The starting design is an antibody Fv, made of a VH and a VL chain, modelled against the putative DNA-binding transcriptional regulator AlpA.

Target sequence: MQNQHDSLLRLPEVLALIPVSRATWYAGMKEGRYPAPVSLGPRCVAWRASEIQQIVSRGASDTSCAN

Starting design: VH: QVQLVQSGAEVKKPGASVKVSCKASGYTFTKHSIHWVRQAPGQGLEWMGRILPDRGTTKYAPRLQDRVTMTRDTSTSTVYMELSSLRSEDTAVYYCARLGADEEDDTAYWGQGTTVTVSS VL: DVVMTQSPLSLPVTLGQPASISCKSSQSLDQGPGFTDLNWFQQRPGQSPRRLIYEASNRASGVPDRFSGSGSGTDFTLKISRVEAEDVGVYYCMQDNIYLITFGQGTRLEIK

Backbone model:
């Protein structure tokens, strides 16, 4: 289980690793291409670093990261 | 240019299943989710779920998740929605739709609708 | 589940007059800085729905400028500045967050 070694990334950190626009990131989440966030509270969300790393490891096979 | 063309009307008995197809053309099939939305006679729109054809990943409305299955065939650019254990309240027009909006394309594309009638 | 509540459900309007439709969500639709997951659709009699507004206030391509959307958080409004005969139909708000999509009940606009 990866949860003990996992960390949470805020959107700027996600976009530093997956260099797409904010609009592209949100569209990708709605399409199911990118993982859903974890809620940290009202209007405060983050993403699990392990899920982001899976995207990085897949490479550019999803080069049209959104529409 | 983007088109979603659905299979024809169906009449089913309670307890049966129905499978509706939706053939997509005019865009890169794997880049956009296809949603299924139904509309009972005289009623509003109800979202059933979506499928992203790239990997076939799905998300279903909680009320329907035990009865609905969505699949795709990338070689024919076709998605399928199967609803099992049909009841009379499942009588509706079923639409497939490409609903995503972004800076590149803000248009929603809808199939022509498939009427499914469930009656004894 | 996010519940979307429209008012009014029936809206008779005199041709040429403005119209306003309210939509309230049970949860905030702000998806982080600068994004609001609220859409408006129009369904004319006998037709499939068409998008009018996305992200609460962006008019979709080909939609006349008499249509406008506003609001944030949980309260949203669609306005038609001057109703035309072709505007008859049912209007739906829709939230499209990454978890679920839900529609409002619909508002039937009629010319009185």
């Amino acid at each position: 289980m990866q949860n003990q070694h996992d960390s949470l990334l805020r959107l700027p950190e996600v976009l530093a690793l997956i260099p797409v626009s904010r609009a592209t990131w949100y569209a990708g989440m709605k399409e199911g291409r990118y993982p859903a966030p974890v809620s940290l509270g009202p209007r405060c969300v983050a993403w699990r670093a392990s899920e982001i790393q899976q995207i990085v490891s897949r490479g550019a096979s999803d080069t049209s990261c959104a529409n | 240019q983007v088109q979603l063309v659905q299979s024809g009307a169906e009449v089913k008995k309670p307890g049966a299943s129905v499978k509706v197809s939706c053939k997509a053309s005019g865009y890169t099939f794997t880049k956009h989710s296809i949603h299924w939305v139904r509309q009972a006679p005289g009623q509003g729109l109800e979202w059933m779920g979506r499928i992203l054809p790239d990997r076939g990943t799905t998300k279903y409305a909680p009320r329907l998740q035990d009865r609905v299955t969505m699949t795709r065939d990338t070689s024919t650019s076709t998605v399928y929605m199967e609803l099992s254990s049909l009841r009379s309240e499942d009588t509706a027009v079923y639409y497939c739709a490409r609903l995503g909006a972004d800076e590149e394309d803000d248009t929603a594309y809808w199939g022509q609708g498939t009427t499914v009638t469930v009656s004894s | 589940d996010v519940v979307m509540t429209q008012s009014p459900l029936s809206l008779p309007v005199t041709l040429g007059q403005p119209a306003s439709i309210s939509c309230k969500s049970s949860q905030s639709l702000d998806q982080g800085p600068g994004f609001t997951d609220l859409n408006w659709f129009q369904q004319r009699p006998g037709q499939s729905p068409r998008r009018l507004i996305y992200e609460a206030s962006n008019r979709a391509s080909g939609v006349p400028d008499r249509f406008s959307g506003s609001g944030s958080g949980t309260d949203f409004t669609l306005k038609i500045s001057r109703v035309e005969a072709e505007d008859v139909g049912v209007y739906y708000c829709m939230q499209d967050n990454i978890y679920l999509i839900t529609f409002g009940q619909g508002t039937r606009l009629e010319i009185k």

Residues are numbered sequentially along each chain, not by an antibody scheme. The Fv sits on the helical stretch from target Arg22 to Glu31 and the loop that follows. VL lies along the helix and surrounds target Lys30 with acidic side chains, while VH meets target Glu31, Gly32 and Arg33.

All structures and effects here are computed, and none has been confirmed by experiment. Each candidate is compared with the parent sequence, meaning the best design up to that point.

## Candidate 1: VH S33Q

VH Ser33, in CDR-H1, rests against target Glu31 and hydrogen-bonds to its side chain and backbone. Is it true that S33Q would leave predicted binding unaffected?

Prediction: No, binding would drop. The candidate has no reliably modelled position on the target. Glutamine can form hydrogen bonds too, but it is probably too long to reproduce serine's close fit.

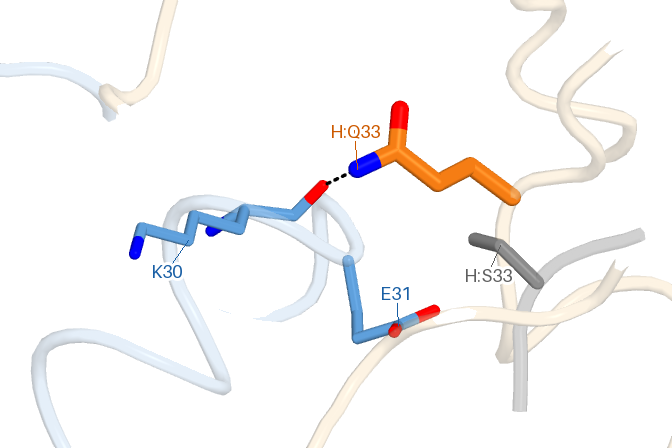
VH S33Q is shown with the old side chain in gray, the new one in orange, and target Lys30 and Glu31 in blue. In every panel, a dashed line is a polar contact in that particular model; some don't hold up in repeat predictions, and the text doesn't count them.

## Candidate 2: VL D37M

VL Asp37, in CDR-L1, forms a salt bridge with target Lys30. Does D37M raise, lower or preserve modelled binding?

Prediction: It lowers it. The new contacts are uncertain, but methionine is uncharged, so losing a partner for the lysine's positive charge is the likely cost.

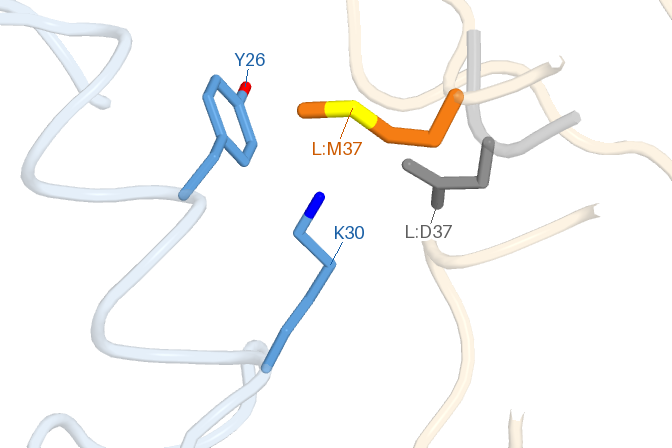
VL D37M is shown with target Tyr26 and Lys30.

## Candidate 3: VH S33N

Asparagine, shorter than glutamine, replaces VH Ser33 where it hydrogen-bonds to target Glu31. Would S33N make the binder better?

Prediction: Probably not; it looks worse. No dependable arrangement of the complex emerges. With both amides falling short, the site appears to need serine's small size or precisely placed hydroxyl, beyond polarity alone.

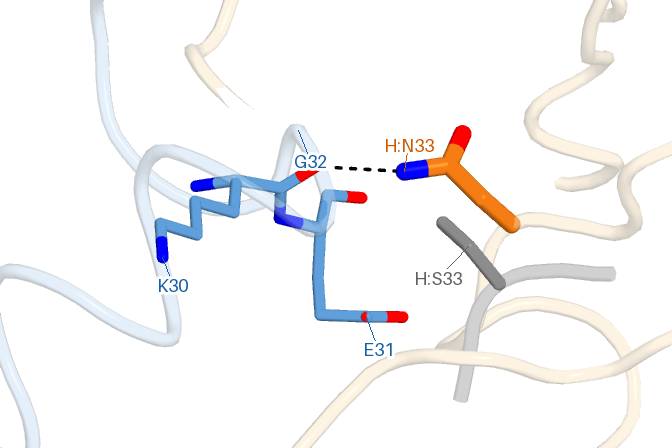
VH S33N appears with target Lys30, Glu31 and Gly32.

## Candidate 4: VH R50L

VH Arg50, in CDR-H2, only grazes target Lys30, Glu31 and Gly32. Does predicted binding survive R50L intact?

Prediction: No, it weakens. The candidate cannot be placed with confidence, and arginine's faint contacts do not explain the loss. Its charge may complement target Glu31, or it may support neighboring binder loops.

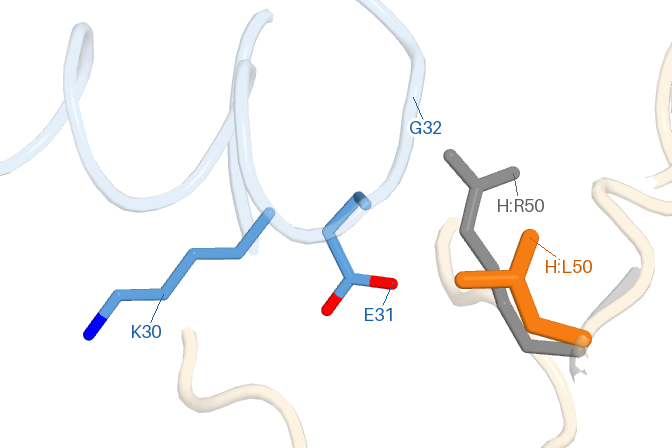
VH R50L is laid onto the parent's pose, with target Lys30, Glu31 and Gly32.

## Candidate 5: VH L52N

VH Leu52, in CDR-H2, lies against target Gly32 and Arg33. True or false: L52N strengthens computed binding?

Prediction: False; binding is essentially unchanged. Asparagine trades that packing for a hydrogen bond to the backbone of target Glu31, apparently an even exchange. The parent sequence keeps leucine.

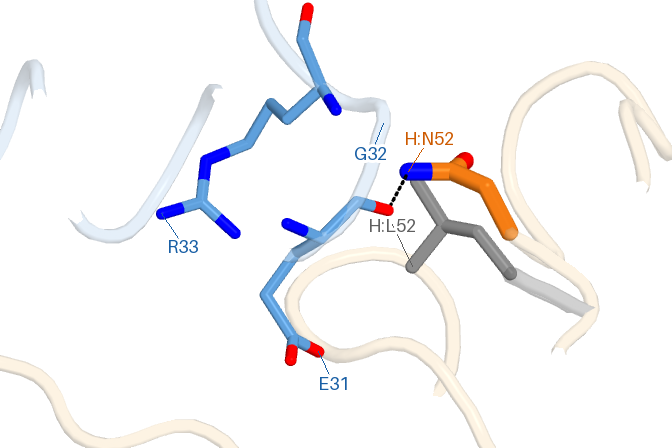
VH L52N is drawn with target Glu31, Gly32 and Arg33.

## Candidate 6: VH T57N

VH Thr57, also in CDR-H2, makes no consistent contact with the target. Is it true that T57N would leave predicted binding unaffected?

Prediction: No, binding would rise. Asparagine hydrogen-bonds to the backbone of target Gly32, and the Fv shifts on the target. The amide reaches farther than threonine's hydroxyl, and glycine leaves its backbone accessible. That plausibly explains the gain, though the shift may contribute. T57N joins the parent sequence.

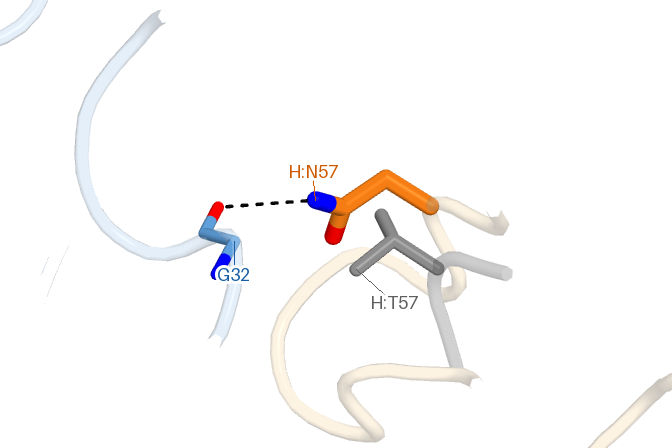
VH T57N is shown with target Gly32.

## Candidate 7: VL F35R

VL Phe35, in CDR-L1, covers target Arg22, Ala23 and Tyr26 on the helix. Does F35R raise, lower or preserve modelled binding?

Prediction: It lowers it. The model gives no trustworthy placement. Arginine would bring a positive charge onto a largely nonpolar patch beside target Arg22, which is probably a poor match.

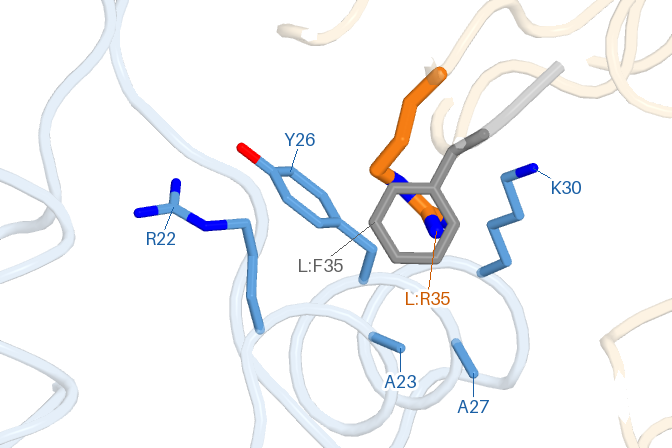
VL F35R appears with target Arg22, Ala23, Tyr26, Ala27 and Lys30.

## Candidate 8: VL N97P

VL Asn97, in CDR-L3, just brushes target Lys30. Would N97P make the binder better?

Prediction: Probably not; it looks far worse. The bound arrangement is uncertain, and so light a contact cannot account for the drop. Proline restricts the backbone and removes its amide hydrogen, so it may distort the loop that positions VL Asp96 and Ile98 against the target.

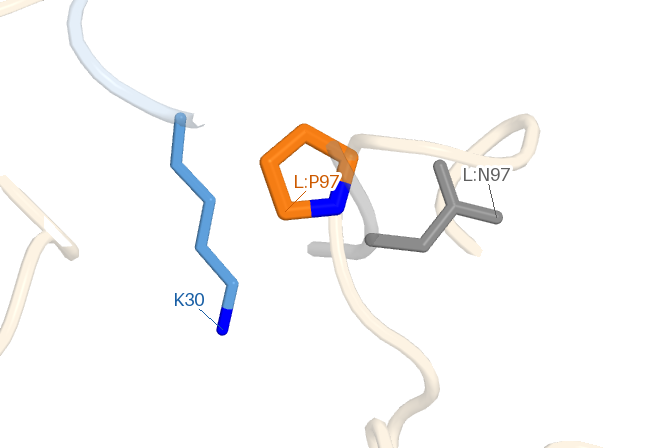
VL N97P is drawn with target Lys30.

## Candidate 9: VL F35M

Methionine replaces the ring of VL Phe35, which lies on target Arg22, Ala23 and Tyr26. Does predicted binding survive F35M intact?

Prediction: Yes, and it improves. Methionine touches the same residues, so no new partner explains the gain. A flexible nonpolar chain may follow the helix surface better than a rigid ring. F35M is carried forward alongside VH T57N.

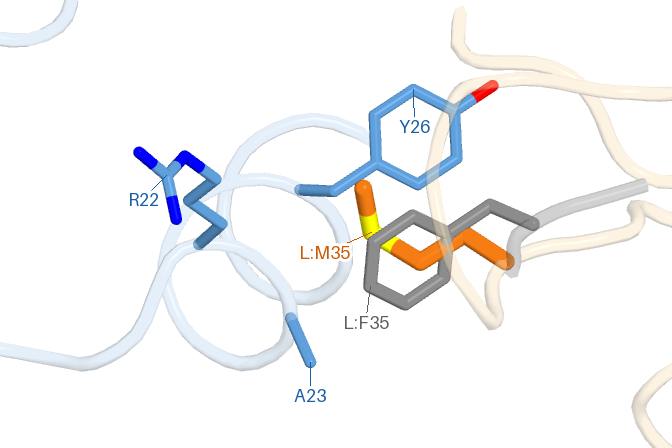
VL F35M is shown with target Arg22, Ala23 and Tyr26.

## Candidate 10: VH S33K

VH Ser33 still hydrogen-bonds to target Glu31, and lysine would put a positive charge near that acid. True or false: S33K strengthens computed binding?

Prediction: False; binding gets weaker. Lysine keeps contact with target Glu31 and hydrogen-bonds to the backbone of target Lys30, but forms no salt bridge. The Fv shifts, and the backbone of VH Gly100 gains a hydrogen bond to target Glu31. Meanwhile VH Leu52 loses its packing against target Arg33, and VH Asn57 its bond to target Gly32. Making room for the long side chain seems to cost more than it returns.

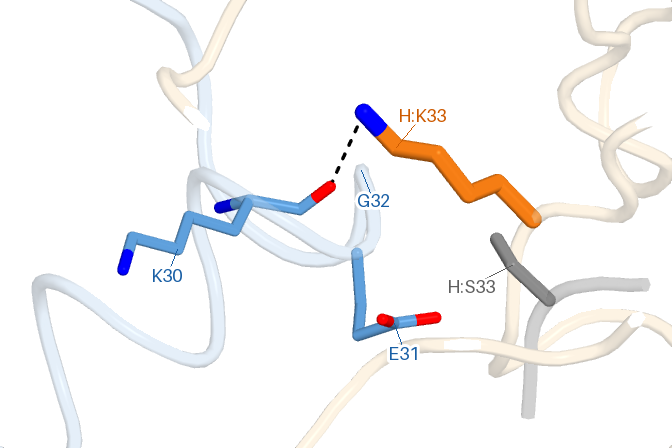
VH S33K appears with target Lys30, Glu31 and Gly32.

## Candidate 11: VL Q31M

VL Gln31, in CDR-L1, leans against target Tyr26. Is it true that Q31M would leave predicted binding unaffected?

Prediction: No, binding would drop sharply. No reliable complex is obtained. Methionine is similar in size and often suits aromatic neighbors, so the packing contact does not explain this. Glutamine's polar tip may matter for solvation or loop shape.

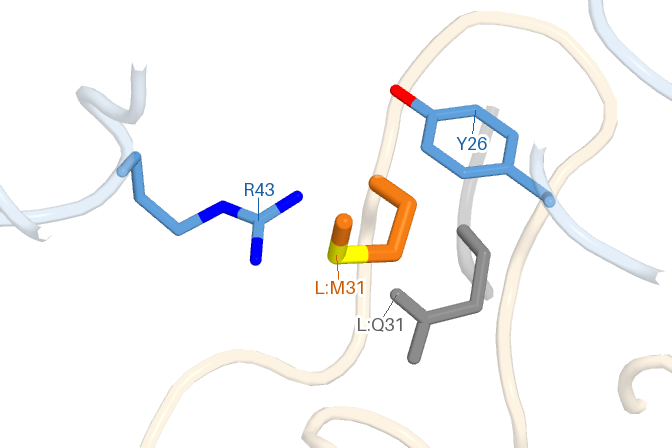
VL Q31M is drawn with target Tyr26 and Arg43.

## Candidate 12: VL D37A

In the current parent, VL Asp37 touches and hydrogen-bonds to target Tyr26, besides forming its salt bridge with target Lys30. Does D37A raise, lower or preserve modelled binding?

Prediction: It lowers it greatly. The candidate's position is unresolved. Alanine offers neither the charge nor the side-chain hydrogen bond, and its small methyl group probably leaves a gap as well.

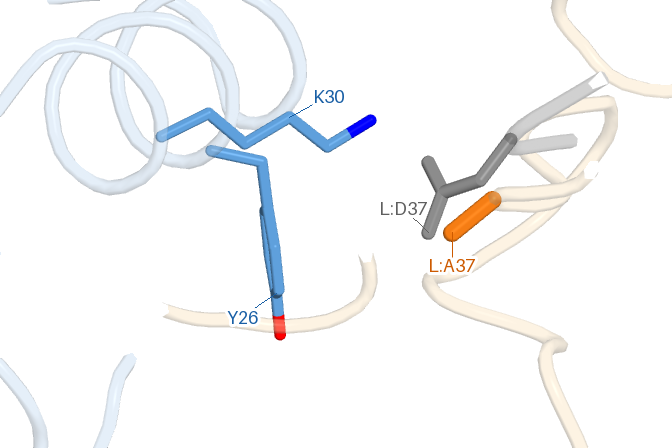
VL D37A is shown with target Tyr26 and Lys30.

## Candidate 13: VL M35Y

VL Met35 fits against target Arg22, Ala23 and Tyr26. Would M35Y, which puts an aromatic ring back here, make the binder better?

Prediction: Probably not; it looks much worse. The new contacts cannot be read with confidence. Tyrosine restores phenylalanine's rigid bulk and adds a hydroxyl. Together with the arginine result, this suggests that the patch prefers a side chain that is both pliable and nonpolar.

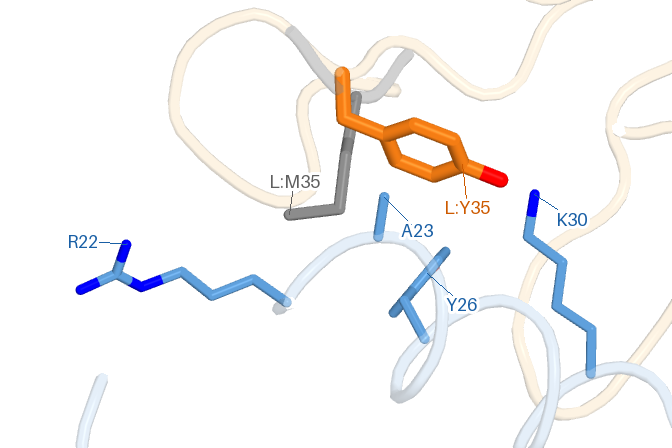
VL M35Y is laid onto the parent's pose, with target Arg22, Ala23, Tyr26 and Lys30.

## Candidate 14: VL Y99N

VL Tyr99, in CDR-L3, makes only glancing contact with target Pro37. Does predicted binding survive Y99N intact?

Prediction: No, it weakens. Asparagine has no lasting contact with the target. The lost touch seems too slight to be the whole explanation, and the ring may also brace the binder's own loops.

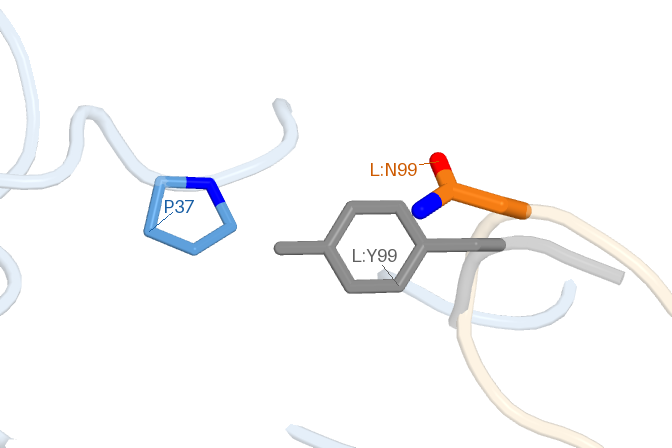
VL Y99N appears with target Pro37.

## Candidate 15: VH G100I

VH Gly100, in CDR-H3, scarcely reaches target Glu31. True or false: G100I strengthens computed binding?

Prediction: True, binding improves by a large margin. Isoleucine nestles against target Ala27, Lys30 and Glu31. VH His32 and Ser33 gain hydrogen bonds to the side chain of target Glu31, although VH Ser33 loses its bond to that residue's backbone and the like-charged VH Asp102 comes close to it.

Isoleucine probably fills space that glycine leaves empty, covering the alanine and the hydrocarbon stems of the charged target residues. G100I joins the parent sequence.

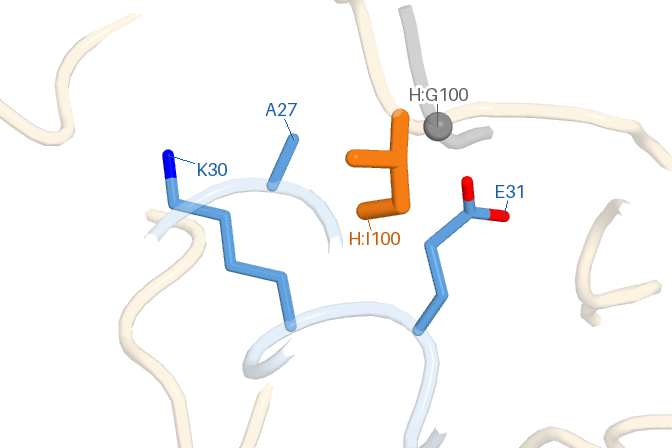
VH G100I is drawn with target Ala27, Lys30 and Glu31.

## Candidate 16: VL I98N

VL Ile98, in CDR-L3, sits on target Met29, Ala36 and Pro37. Is it true that I98N would leave predicted binding unaffected?

Prediction: No, binding would drop. Asparagine makes no stable contact, and new packing between VL Tyr99 and target Ala36 does not make up the difference. A polar amide is likely a poor partner for this hydrophobic patch.

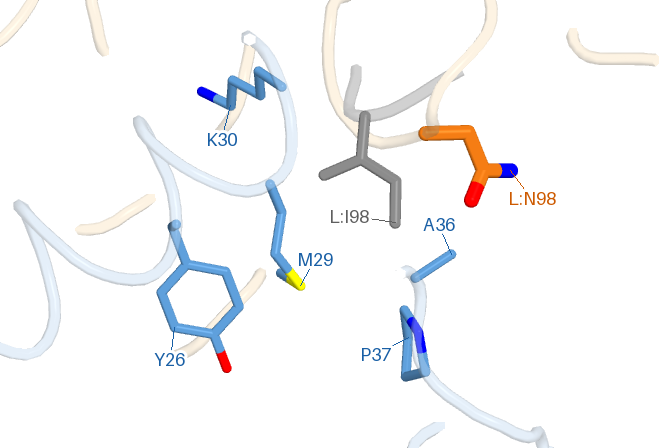
VL I98N is shown with target Tyr26, Met29, Lys30, Ala36 and Pro37.

## Candidate 17: VL D37Y

VL Asp37 retains its salt bridge with target Lys30 in the parent sequence. Does D37Y raise, lower or preserve modelled binding?

Prediction: It lowers it. Tyrosine lies against the lysine but cannot form a salt bridge. Methionine, alanine and tyrosine differ widely in size and all fall short, which points to the negative charge as the important feature.

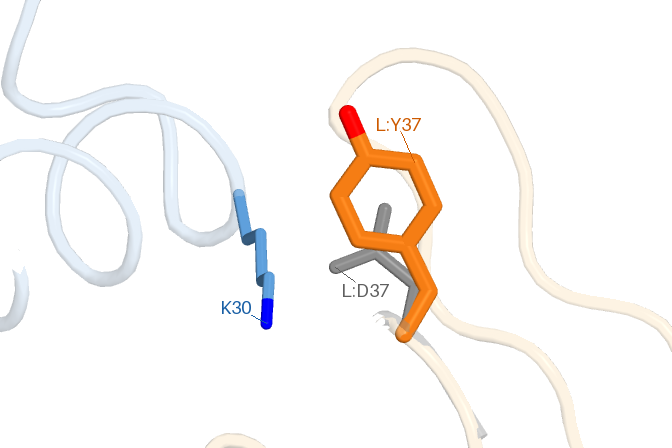
VL D37Y appears with target Lys30.

## What the predictions favor

The best design overall carries VH T57N/G100I and VL F35M. It is predicted to be far better than the starting design, and its interface is modelled with moderate confidence.

Final design: VH: QVQLVQSGAEVKKPGASVKVSCKASGYTFTKHSIHWVRQAPGQGLEWMGRILPDRGNTKYAPRLQDRVTMTRDTSTSTVYMELSSLRSEDTAVYYCARLIADEEDDTAYWGQGTTVTVSS VL: DVVMTQSPLSLPVTLGQPASISCKSSQSLDQGPGMTDLNWFQQRPGQSPRRLIYEASNRASGVPDRFSGSGSGTDFTLKISRVEAEDVGVYYCMQDNIYLITFGQGTRLEIK

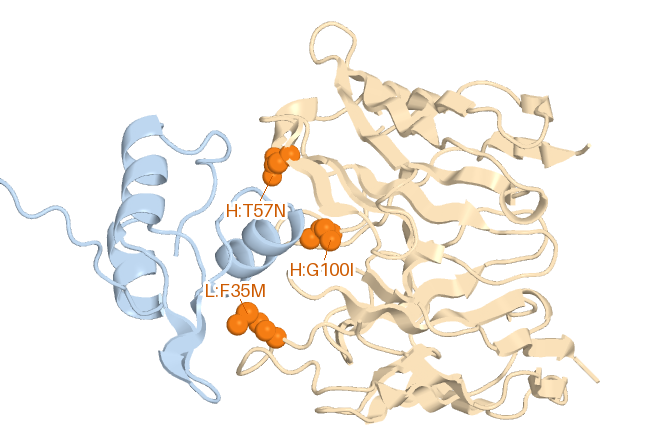
The final complex shows the target in pale blue and the binder in pale orange, with orange spheres marking side chains that differ from the start.

On AlpA's helix and adjoining loop, the predictions favor aliphatic packing: isoleucine at VH 100 over target Ala27, Lys30 and Glu31, flexible methionine at VL 35 against target Arg22, Ala23 and Tyr26, and isoleucine at VL 98 on target Met29, Ala36 and Pro37.

They also favor closely matched polar partners: an acid at VL 37 for target Lys30, a small serine at VH 33 for target Glu31, asparagine at VH 57 for the backbone of target Gly32, and glutamine at VL 31 beside target Tyr26. VH 52 accepts either leucine or asparagine. In the final model, VL Asp96 also pairs with target Lys30, and VH Glu103 hydrogen-bonds to target Ser21 and Thr24, but no mutation tests their importance.

The predictions argue against enlarging VH 33, removing the charge at VL 37, placing arginine or tyrosine at VL 35, or making VL 98 polar. They also favor keeping proline out of VL 97 and retaining VH Arg50 and VL Tyr99, even though these positions make little direct contact with the target.